Biochemist: The target is an acyl-CoA thioesterase from Kurthia sibirica: MMKETYIEDFEKWQKDFTFYEDIEVRFSETDMLGHLNNSVPFIYFESARMKFMGDSKLFNDFTAEDNPIVPVVADIQCDFLGQIFFGETVRIYTKYTRIGNSSVEIHYMGVVSGDIRLTGRGTVVQMDSTTGRSSKWTTEQLDILKSINIY

The starting nanobody, numbered sequentially, is: QVQLVESGGGLVQAGGSLRLSCAASGRTLSDYNMAWFRQAPGKEREFVAAVFIFGTTNYADSVKGRFTISRDNAKNTVFLQMNSLKPEDTAVYYCAAGKTVLKRPSPDDYDYWGQGTQVTVSS

In silico complex, binder last:
């Protein structure tokens, strides 16, 4: 198994996850070899990330026209540790990790039937859409981000 | 779809111990973050302890060192061992389960709740 550079201690890293979303693999998402297309996990990561950010209430309604504060993905990375097939359900675990002044690193773990098939990471930056510049976390947002780290 | 039933409450003298149990049916608890909350009359529901899906635990400051939460996924049961009980621990204790989001220490993160069990600590 290849060691991922953003995971230093796998058992400790795994124990920090508390949130997941289950996603069923669609037939259209598999390639001619019967395997999940390598680009599709990023869509799964996006789905889990959006639900996690919404449920944690890290952001106010960023779809509201009078709210200029929006999350922007600065990078995203997936490591493919095992094959995923049509008919399987992929459990995508998501957590906040490294907290910057206006950014947070998010980690992902994709599991099928108890076996880890994916890991991933990405950076979300809080942006003010009216200025095009990053916007620092509020005290309330910092409390949310830090509450996950007390585990 | 998850049904939670608490047991083990009762009357106990200060300094005593009680062990609460929370039995689940309908779904296996291995997929859920589990917590105990308590509510004294006229007060808001208060976080007591949590045990998460991979076994990590968290405790309210007021109970650290006295209470221990644990889970037995084979028995589909969560426990709260309460030692060195004080009159201020008197409350209805609720077992809760949450799958999707965990926000500390908020009852809003938990989707399923038991009926509660009364714990009364006499001085």
């Amino acid at each position: 198994m290849m060691k991922e550079t953003y995971i230093e201690d796998f058992e400790k890293w795994q124990k920090d996850f508390t949130f997941y979303e289950d996603i069923e693999v669609r037939f259209s998402e598999t390639d001619m070899l019967g395997h999940l297309n390598n680009s599709v996990p990023f869509i799964y990561f996006e789905s889990a990330r959006m639900k996690f950010m919404g449920d944690s209430k890290l952001f106010n309604d960023f779809t509201a026209e009078d709210n200029p504060i929006v999350p922007v993905v600065a990078d995203i990375q997936c490591d493919f540790l095992g094959q995923i097939f049509f008919g399987e359900t992929v459990r995508i675990y998501t957590k906040y990790t490294r907290i910057g002044n206006s950014s947070v690193e998010i980690h992902y773990m994709g599991v099928v039937s108890g076996d880890i098939r994916l890991t991933g990471r990405g950076t979300v930056v809080q942006m003010d859409s009216t200025t095009g510049r990053s916007s620092k976390w509020t005290t309330e947002q910092l409390d949310i981000l830090k509450s996950i780290n007390i585990y | 779809q998850v049904q939670l039933v608490e047991s083990g409450g009762g009357l106990v003298q200060a300094g005593g111990s009680l062990r609460l149990s929370c039995a689940a049916s309908g779904r296996t608890l291995s997929d859920y973050n589990m917590a105990w909350f308590r509510q004294a009359p006229g007060k808001e529901r208060e976080f007591v302890a949590a045990v998460f899906i991979f076994g990590t635990t968290n405790y309210a400051d007021s109970v650290k060192g006295r209470f221990t939460i644990s889970r037995d996924n084979a028995k589909n049961t969560v426990f709260l061992q309460m030692n060195s009980l004080k009159p201020e621990d008197t409350a209805v204790y609720y077992c809760a389960a949450g799958k999707t989001v965990l926000k500390r220490p908020s009852p809003d993160d938990y989707d399923y709740w038991g009926q509660g069990t009364q714990v009364t600590v006499s001085s």

Structural biologist: All structures and binding effects here are computed, not measured, and may be mistaken.

Biochemist: The first trial changes the binder's N to S at position 33, F to D at 54, T to F at 100 and R to Y at 104. What do the originals touch?

Structural biologist: On the target, N33 hydrogen-bonds to the T18 backbone, F54 nestles among Q14, K15, F17, Y93 and M109, T100 meets F19, and R104 meets S147. The result is a large predicted loss, with no reliable placement. A charge in F54's partly hydrophobic site may be costly, but no mutation is isolated.

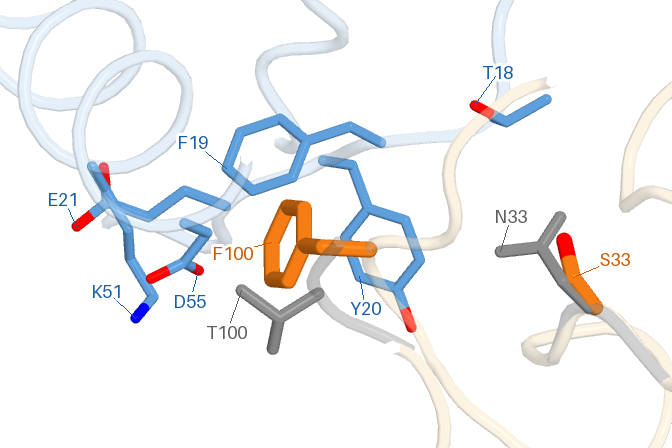
T to F at 100 and N to S at 33, overlaid on the earlier pose near target T18, F19 and Y20, with old side chains gray, new ones orange and target residues blue. Here and below, any dashes link polar atoms that lie close in one sampled model; a bond that most other predictions lack is treated as absent in the text.

Biochemist: What about F to S at position 52, in CDR2?

Structural biologist: The binder's ring rests against target T18 and Y151. Predicted affinity falls sharply, and the pose becomes uncertain. Serine apparently cannot replace that contact in these surroundings.

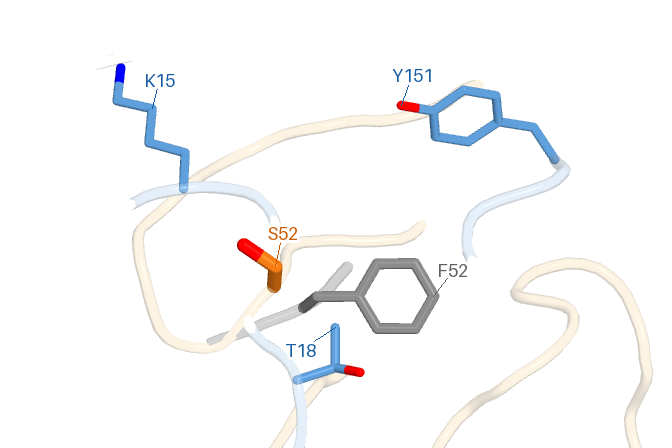
F to S at 52, beside target K15, T18 and Y151.

Biochemist: Next come N to T at position 33, F to V at 54, V to H at 101 and R to W at 104.

Structural biologist: V101, in CDR3, touches target F19; the others contact T18, the site around Y93, and S147, as before. This scores far below the starting design, without a dependable pose. Valine might underfill F54's site, though any of the four could be responsible.

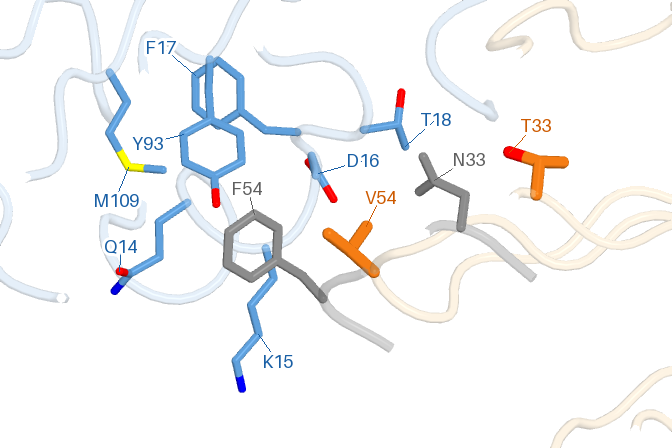
F to V at 54 and N to T at 33, with target Q14 through T18, Y93 and M109.

Biochemist: And N to L at position 33, F to L at 54, K to L at 99 and K to N at 103?

Structural biologist: Besides N33's hydrogen bond and F54's site, this involves K99, which leans on target Y20, and K103, which has no consistent partner. The set is predicted to be strongly deleterious, and its placement is unresolved. Leucine's side chain cannot hydrogen-bond like N33's or offer F54's flat face; either could matter.

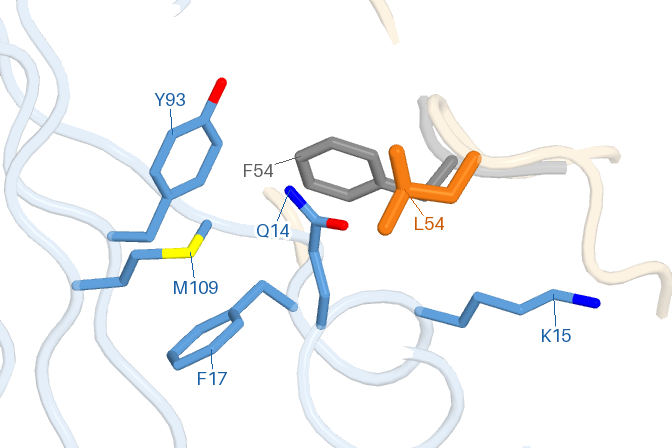
F to L at 54, overlaid on the earlier pose among target Q14, K15, F17, Y93 and M109.

Biochemist: How does F to W at position 52 fare with K to E at 103?

Structural biologist: The binder's F52 contacts target T18 and Y151, while K103 has no regular contact. The pair brings a large predicted loss and no trustworthy pose. Tryptophan's bulk or the charge reversal could be the cause.

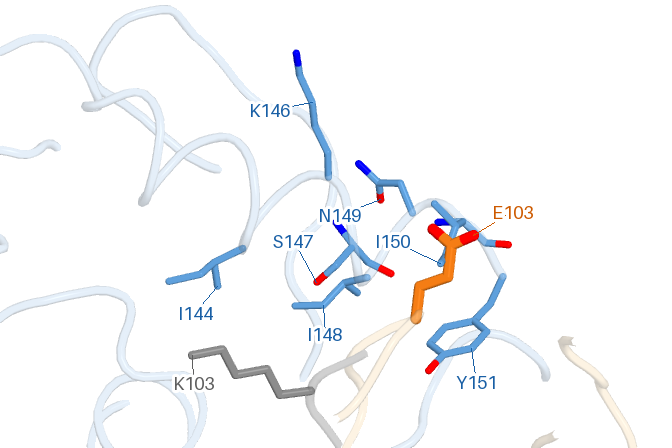
K to E at 103, overlaid on the earlier pose near target S147, I148 and Y151.

Biochemist: What happens with I to V at position 53?

Structural biologist: I53 sits against target T18, Y20 and Y93. Removing one carbon is predicted to be severely damaging. No convincing pose emerges; valine may fall short of those neighbors, but the contacts hardly explain so large an effect.

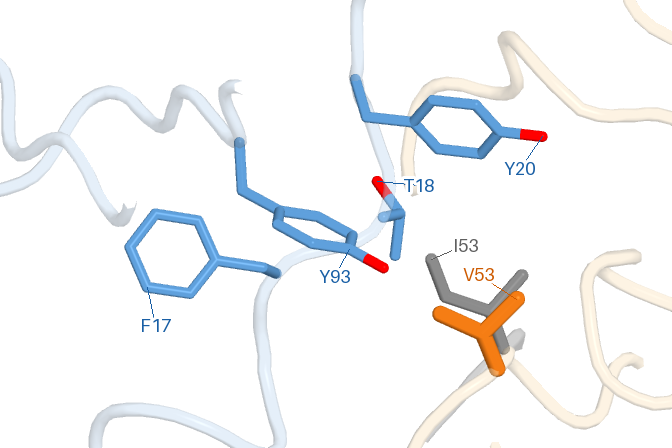
I to V at 53, with target F17, T18, Y20 and Y93.

Biochemist: And V to F at position 101?

Structural biologist: The valine lies against target F19. Predicted affinity falls, though less than in the earlier trials. The binding arrangement is uncertain, so crowding by the larger ring is only a guess.

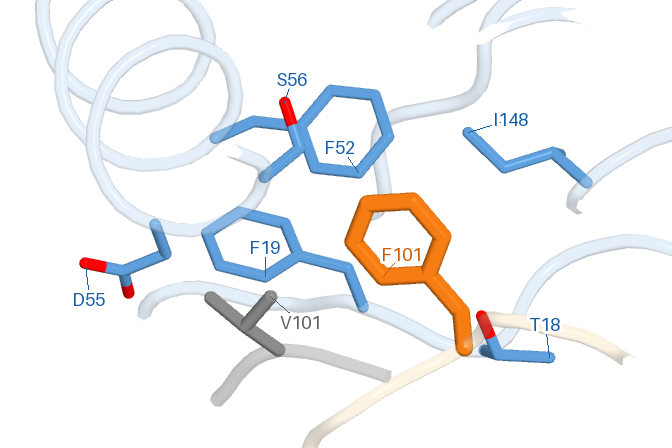
V to F at 101, overlaid on the earlier pose near target T18, F19 and I148.

Biochemist: Now take I to F at position 53 with K to R at 99.

Structural biologist: I53 contacts target T18, Y20 and Y93, and K99 also touches Y20. The variant scores far below the running best and cannot be placed reliably. Two larger side chains might compete for room around Y20, but their effects are inseparable here.

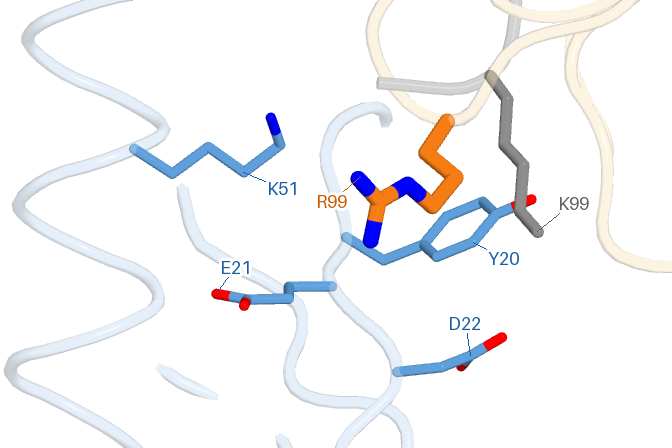
K to R at 99, near target Y20, E21, D22 and K51.

Biochemist: What about D to V at position 31, in CDR1?

Structural biologist: D31 forms a salt bridge with target R91, and its backbone hydrogen-bonds to Y20. The predicted loss is large, with no well-defined pose. Valine offers R91 no opposite charge, which is the likely cost.

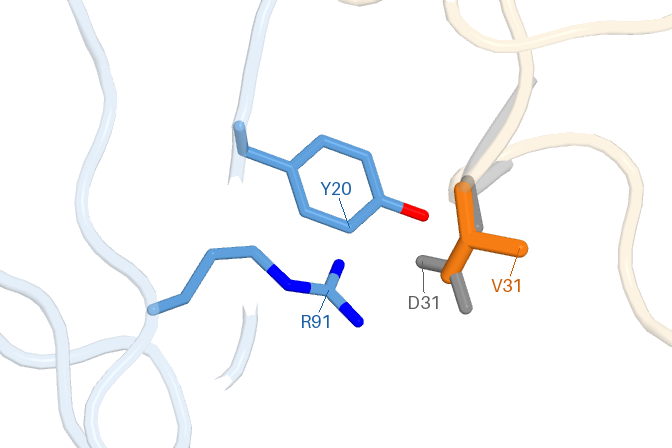
D to V at 31, with target Y20 and R91.

Biochemist: And D to T at position 31?

Structural biologist: This replaces the same partner of target R91 and Y20. Predicted affinity again falls steeply, leaving the pose in doubt. A hydroxyl seems no substitute for the negative charge, although both replacements also branch near the backbone and might disturb the loop.

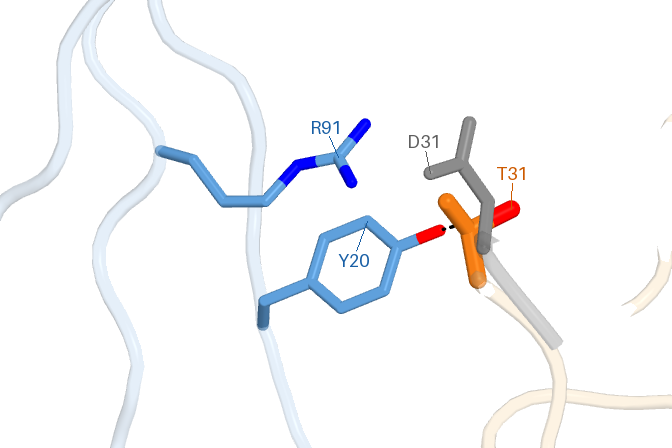
D to T at 31, with target Y20 and R91.

Biochemist: What does T to K at position 56 do?

Structural biologist: T56, in CDR2, hydrogen-bonds to the backbone of target K15. The mutation is a predicted gain, and K56 enters the running best. It forms a salt bridge with target D16, which probably outweighs two lost contacts: binder I53 with T18, and binder R104 with S147.

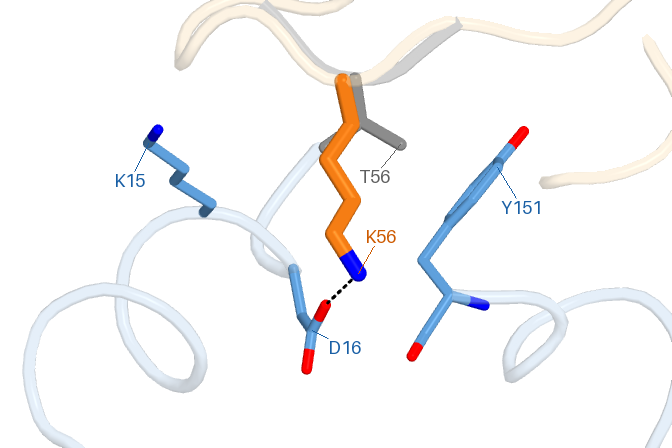
T to K at 56, with target K15, D16 and Y151.

Biochemist: Then K to R at position 103?

Structural biologist: In the running best, K103 now touches target I148. Arginine scores above it and is kept. R103 hydrogen-bonds to the backbone of target D16, and binder N33 gains contact with T18. Arginine's longer reach and extra hydrogen-bond donors plausibly help.

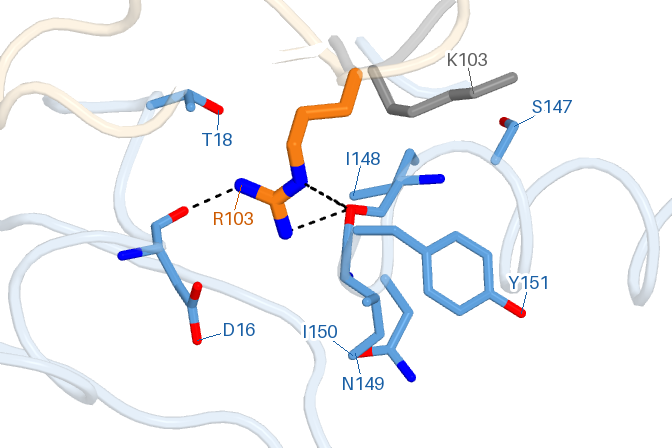
K to R at 103, with target D16, T18 and S147 through Y151.

Biochemist: Consider D to I at position 31, F to D at both 52 and 54, and T to V at 100.

Structural biologist: On the target, D31 holds R91 and Y20, the binder's F52 meets T18, F54 fills its site by Y93, and T100 touches F19. The combination is predicted to be highly deleterious, with no credible pose. Losing the salt bridge fits the earlier results at 31, and exchanging two rings for acids may add to the cost.

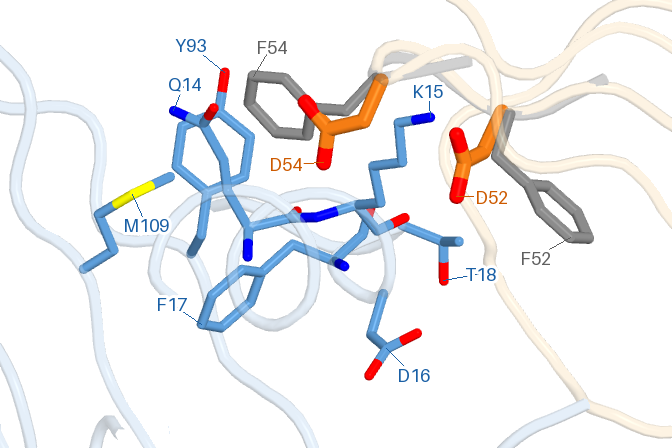
F to D at 54 and 52, overlaid on the earlier pose near target Q14 through T18, Y93 and M109.

Biochemist: What about N to S at position 33 alone?

Structural biologist: N33 lies against target T18 and hydrogen-bonds to its backbone. This is a predicted loss, of moderate size. S33 keeps no persistent target contact, probably because it is too short.

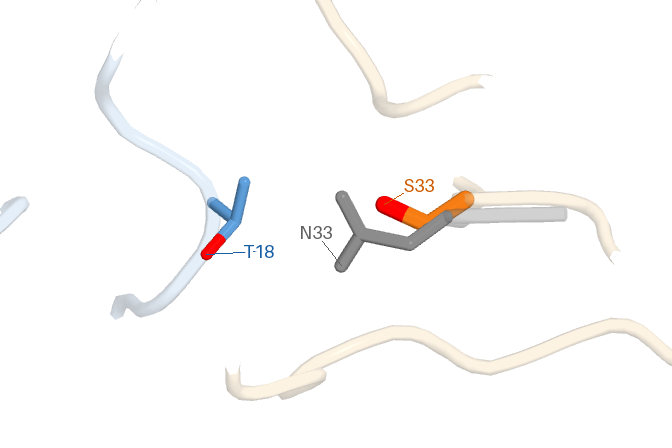
N to S at 33, with target T18.

Biochemist: And K to R at position 99 with P to N at 105?

Structural biologist: K99 rests on target Y20, while P105 has no lasting contact. Predicted affinity rises, and both mutations carry forward. R99 still meets Y20, N105 finds no stable partner, and binder K56 loses its packing against target K15, so the contacts do not explain the gain. Arginine may suit the ring better, or removing proline may relax CDR3. R99's presence here also casts suspicion on F53 in the earlier pairing, though the backgrounds differ.

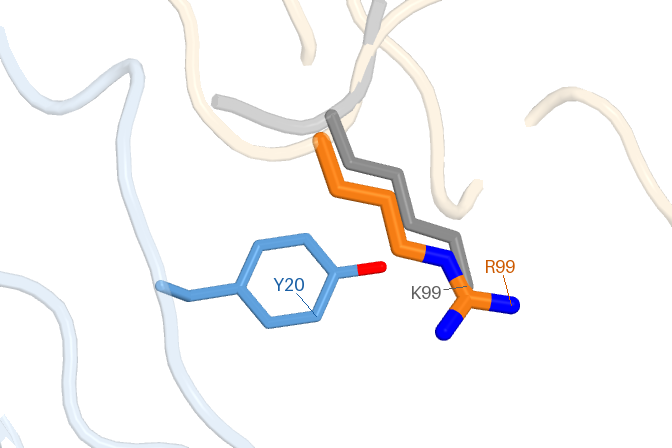
K to R at 99, with target Y20.

Biochemist: What of F to A at position 52, I to E at 53, T to S at 100 and D to E at 111?

Structural biologist: The binder's F52 touches target T18, I53 touches Y20, T100 touches F19, and D111 has no regular partner. Together the mutations are predicted to be advantageous, and all four stay. A52 only grazes target K15 and T18, E53 hydrogen-bonds to Y93, S100 meets Y20 and hydrogen-bonds to its backbone, and E111 remains unengaged. Binder K56 trades its D16 salt bridge for packing against K15 and D16 and a backbone hydrogen bond with K15, while D31 loses its bond to Y20. The new hydrogen bonds may compensate for the lost hydrophobic contact, but no single mutation can be credited.

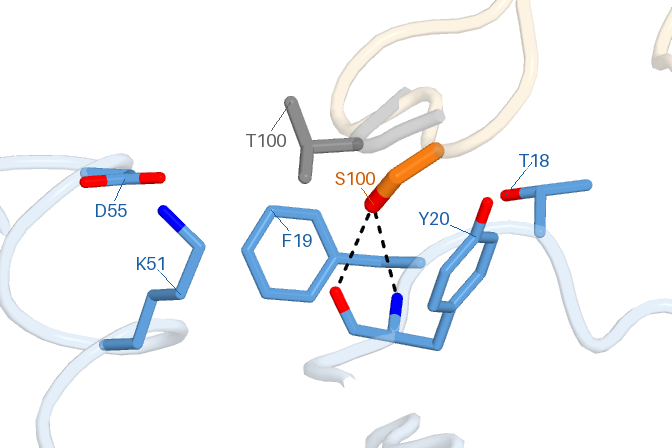
T to S at 100, with target T18, F19, Y20, K51 and D55.

Biochemist: Which design is best overall?

Structural biologist: That one, which scores far above the start and has a confidently predicted interface: QVQLVESGGGLVQAGGSLRLSCAASGRTLSDYNMAWFRQAPGKEREFVAAVAEFGKTNYADSVKGRFTISRDNAKNTVFLQMNSLKPEDTAVYYCAAGRSVLRRNSPDDYEYWGQGTQVTVSS

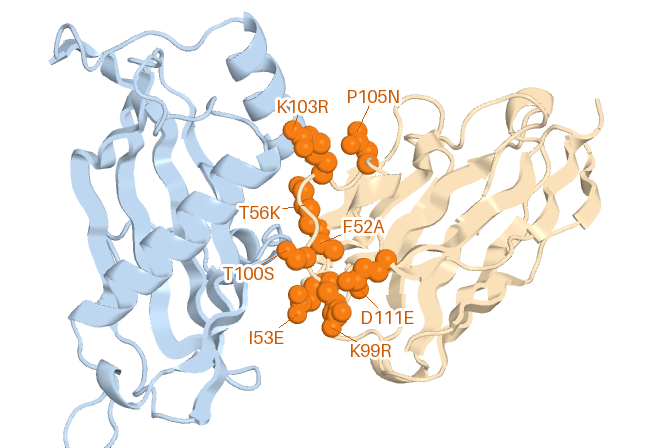
The whole final complex, with the target pale blue, the binder pale orange and side chains that differ from the start as orange spheres.

Biochemist: So what does this target want from a binder?

Structural biologist: The predictions favor a binder that grips the target's Q14 to Y20 stretch, often by its backbone. Single mutations support an acid at binder position 31 facing target R91, asparagine at 33 reaching T18, lysine at 56 beside K15 and D16, and arginine at 103, which ends up hydrogen-bonded to target S56 and S147. F54's ring stays in its site by target F17, Y93 and M109; every variant replacing it scores far lower, though always alongside other mutations.

In the final model, binder R99, S100 and V101 line target T18 to Y20, R104 bonds to the D16 backbone, L102 supplies hydrophobic contact with target F19, F52 and I148, and N58 bonds to the backbone of I150 and Y151.

The predictions argue against removing the charge at 31, shortening 33 or putting a bulky ring at 101. Positions 52 and 53 seem to depend on context: serine and valine, respectively, are predicted to be damaging alone, yet alanine and glutamate appear together in the best design.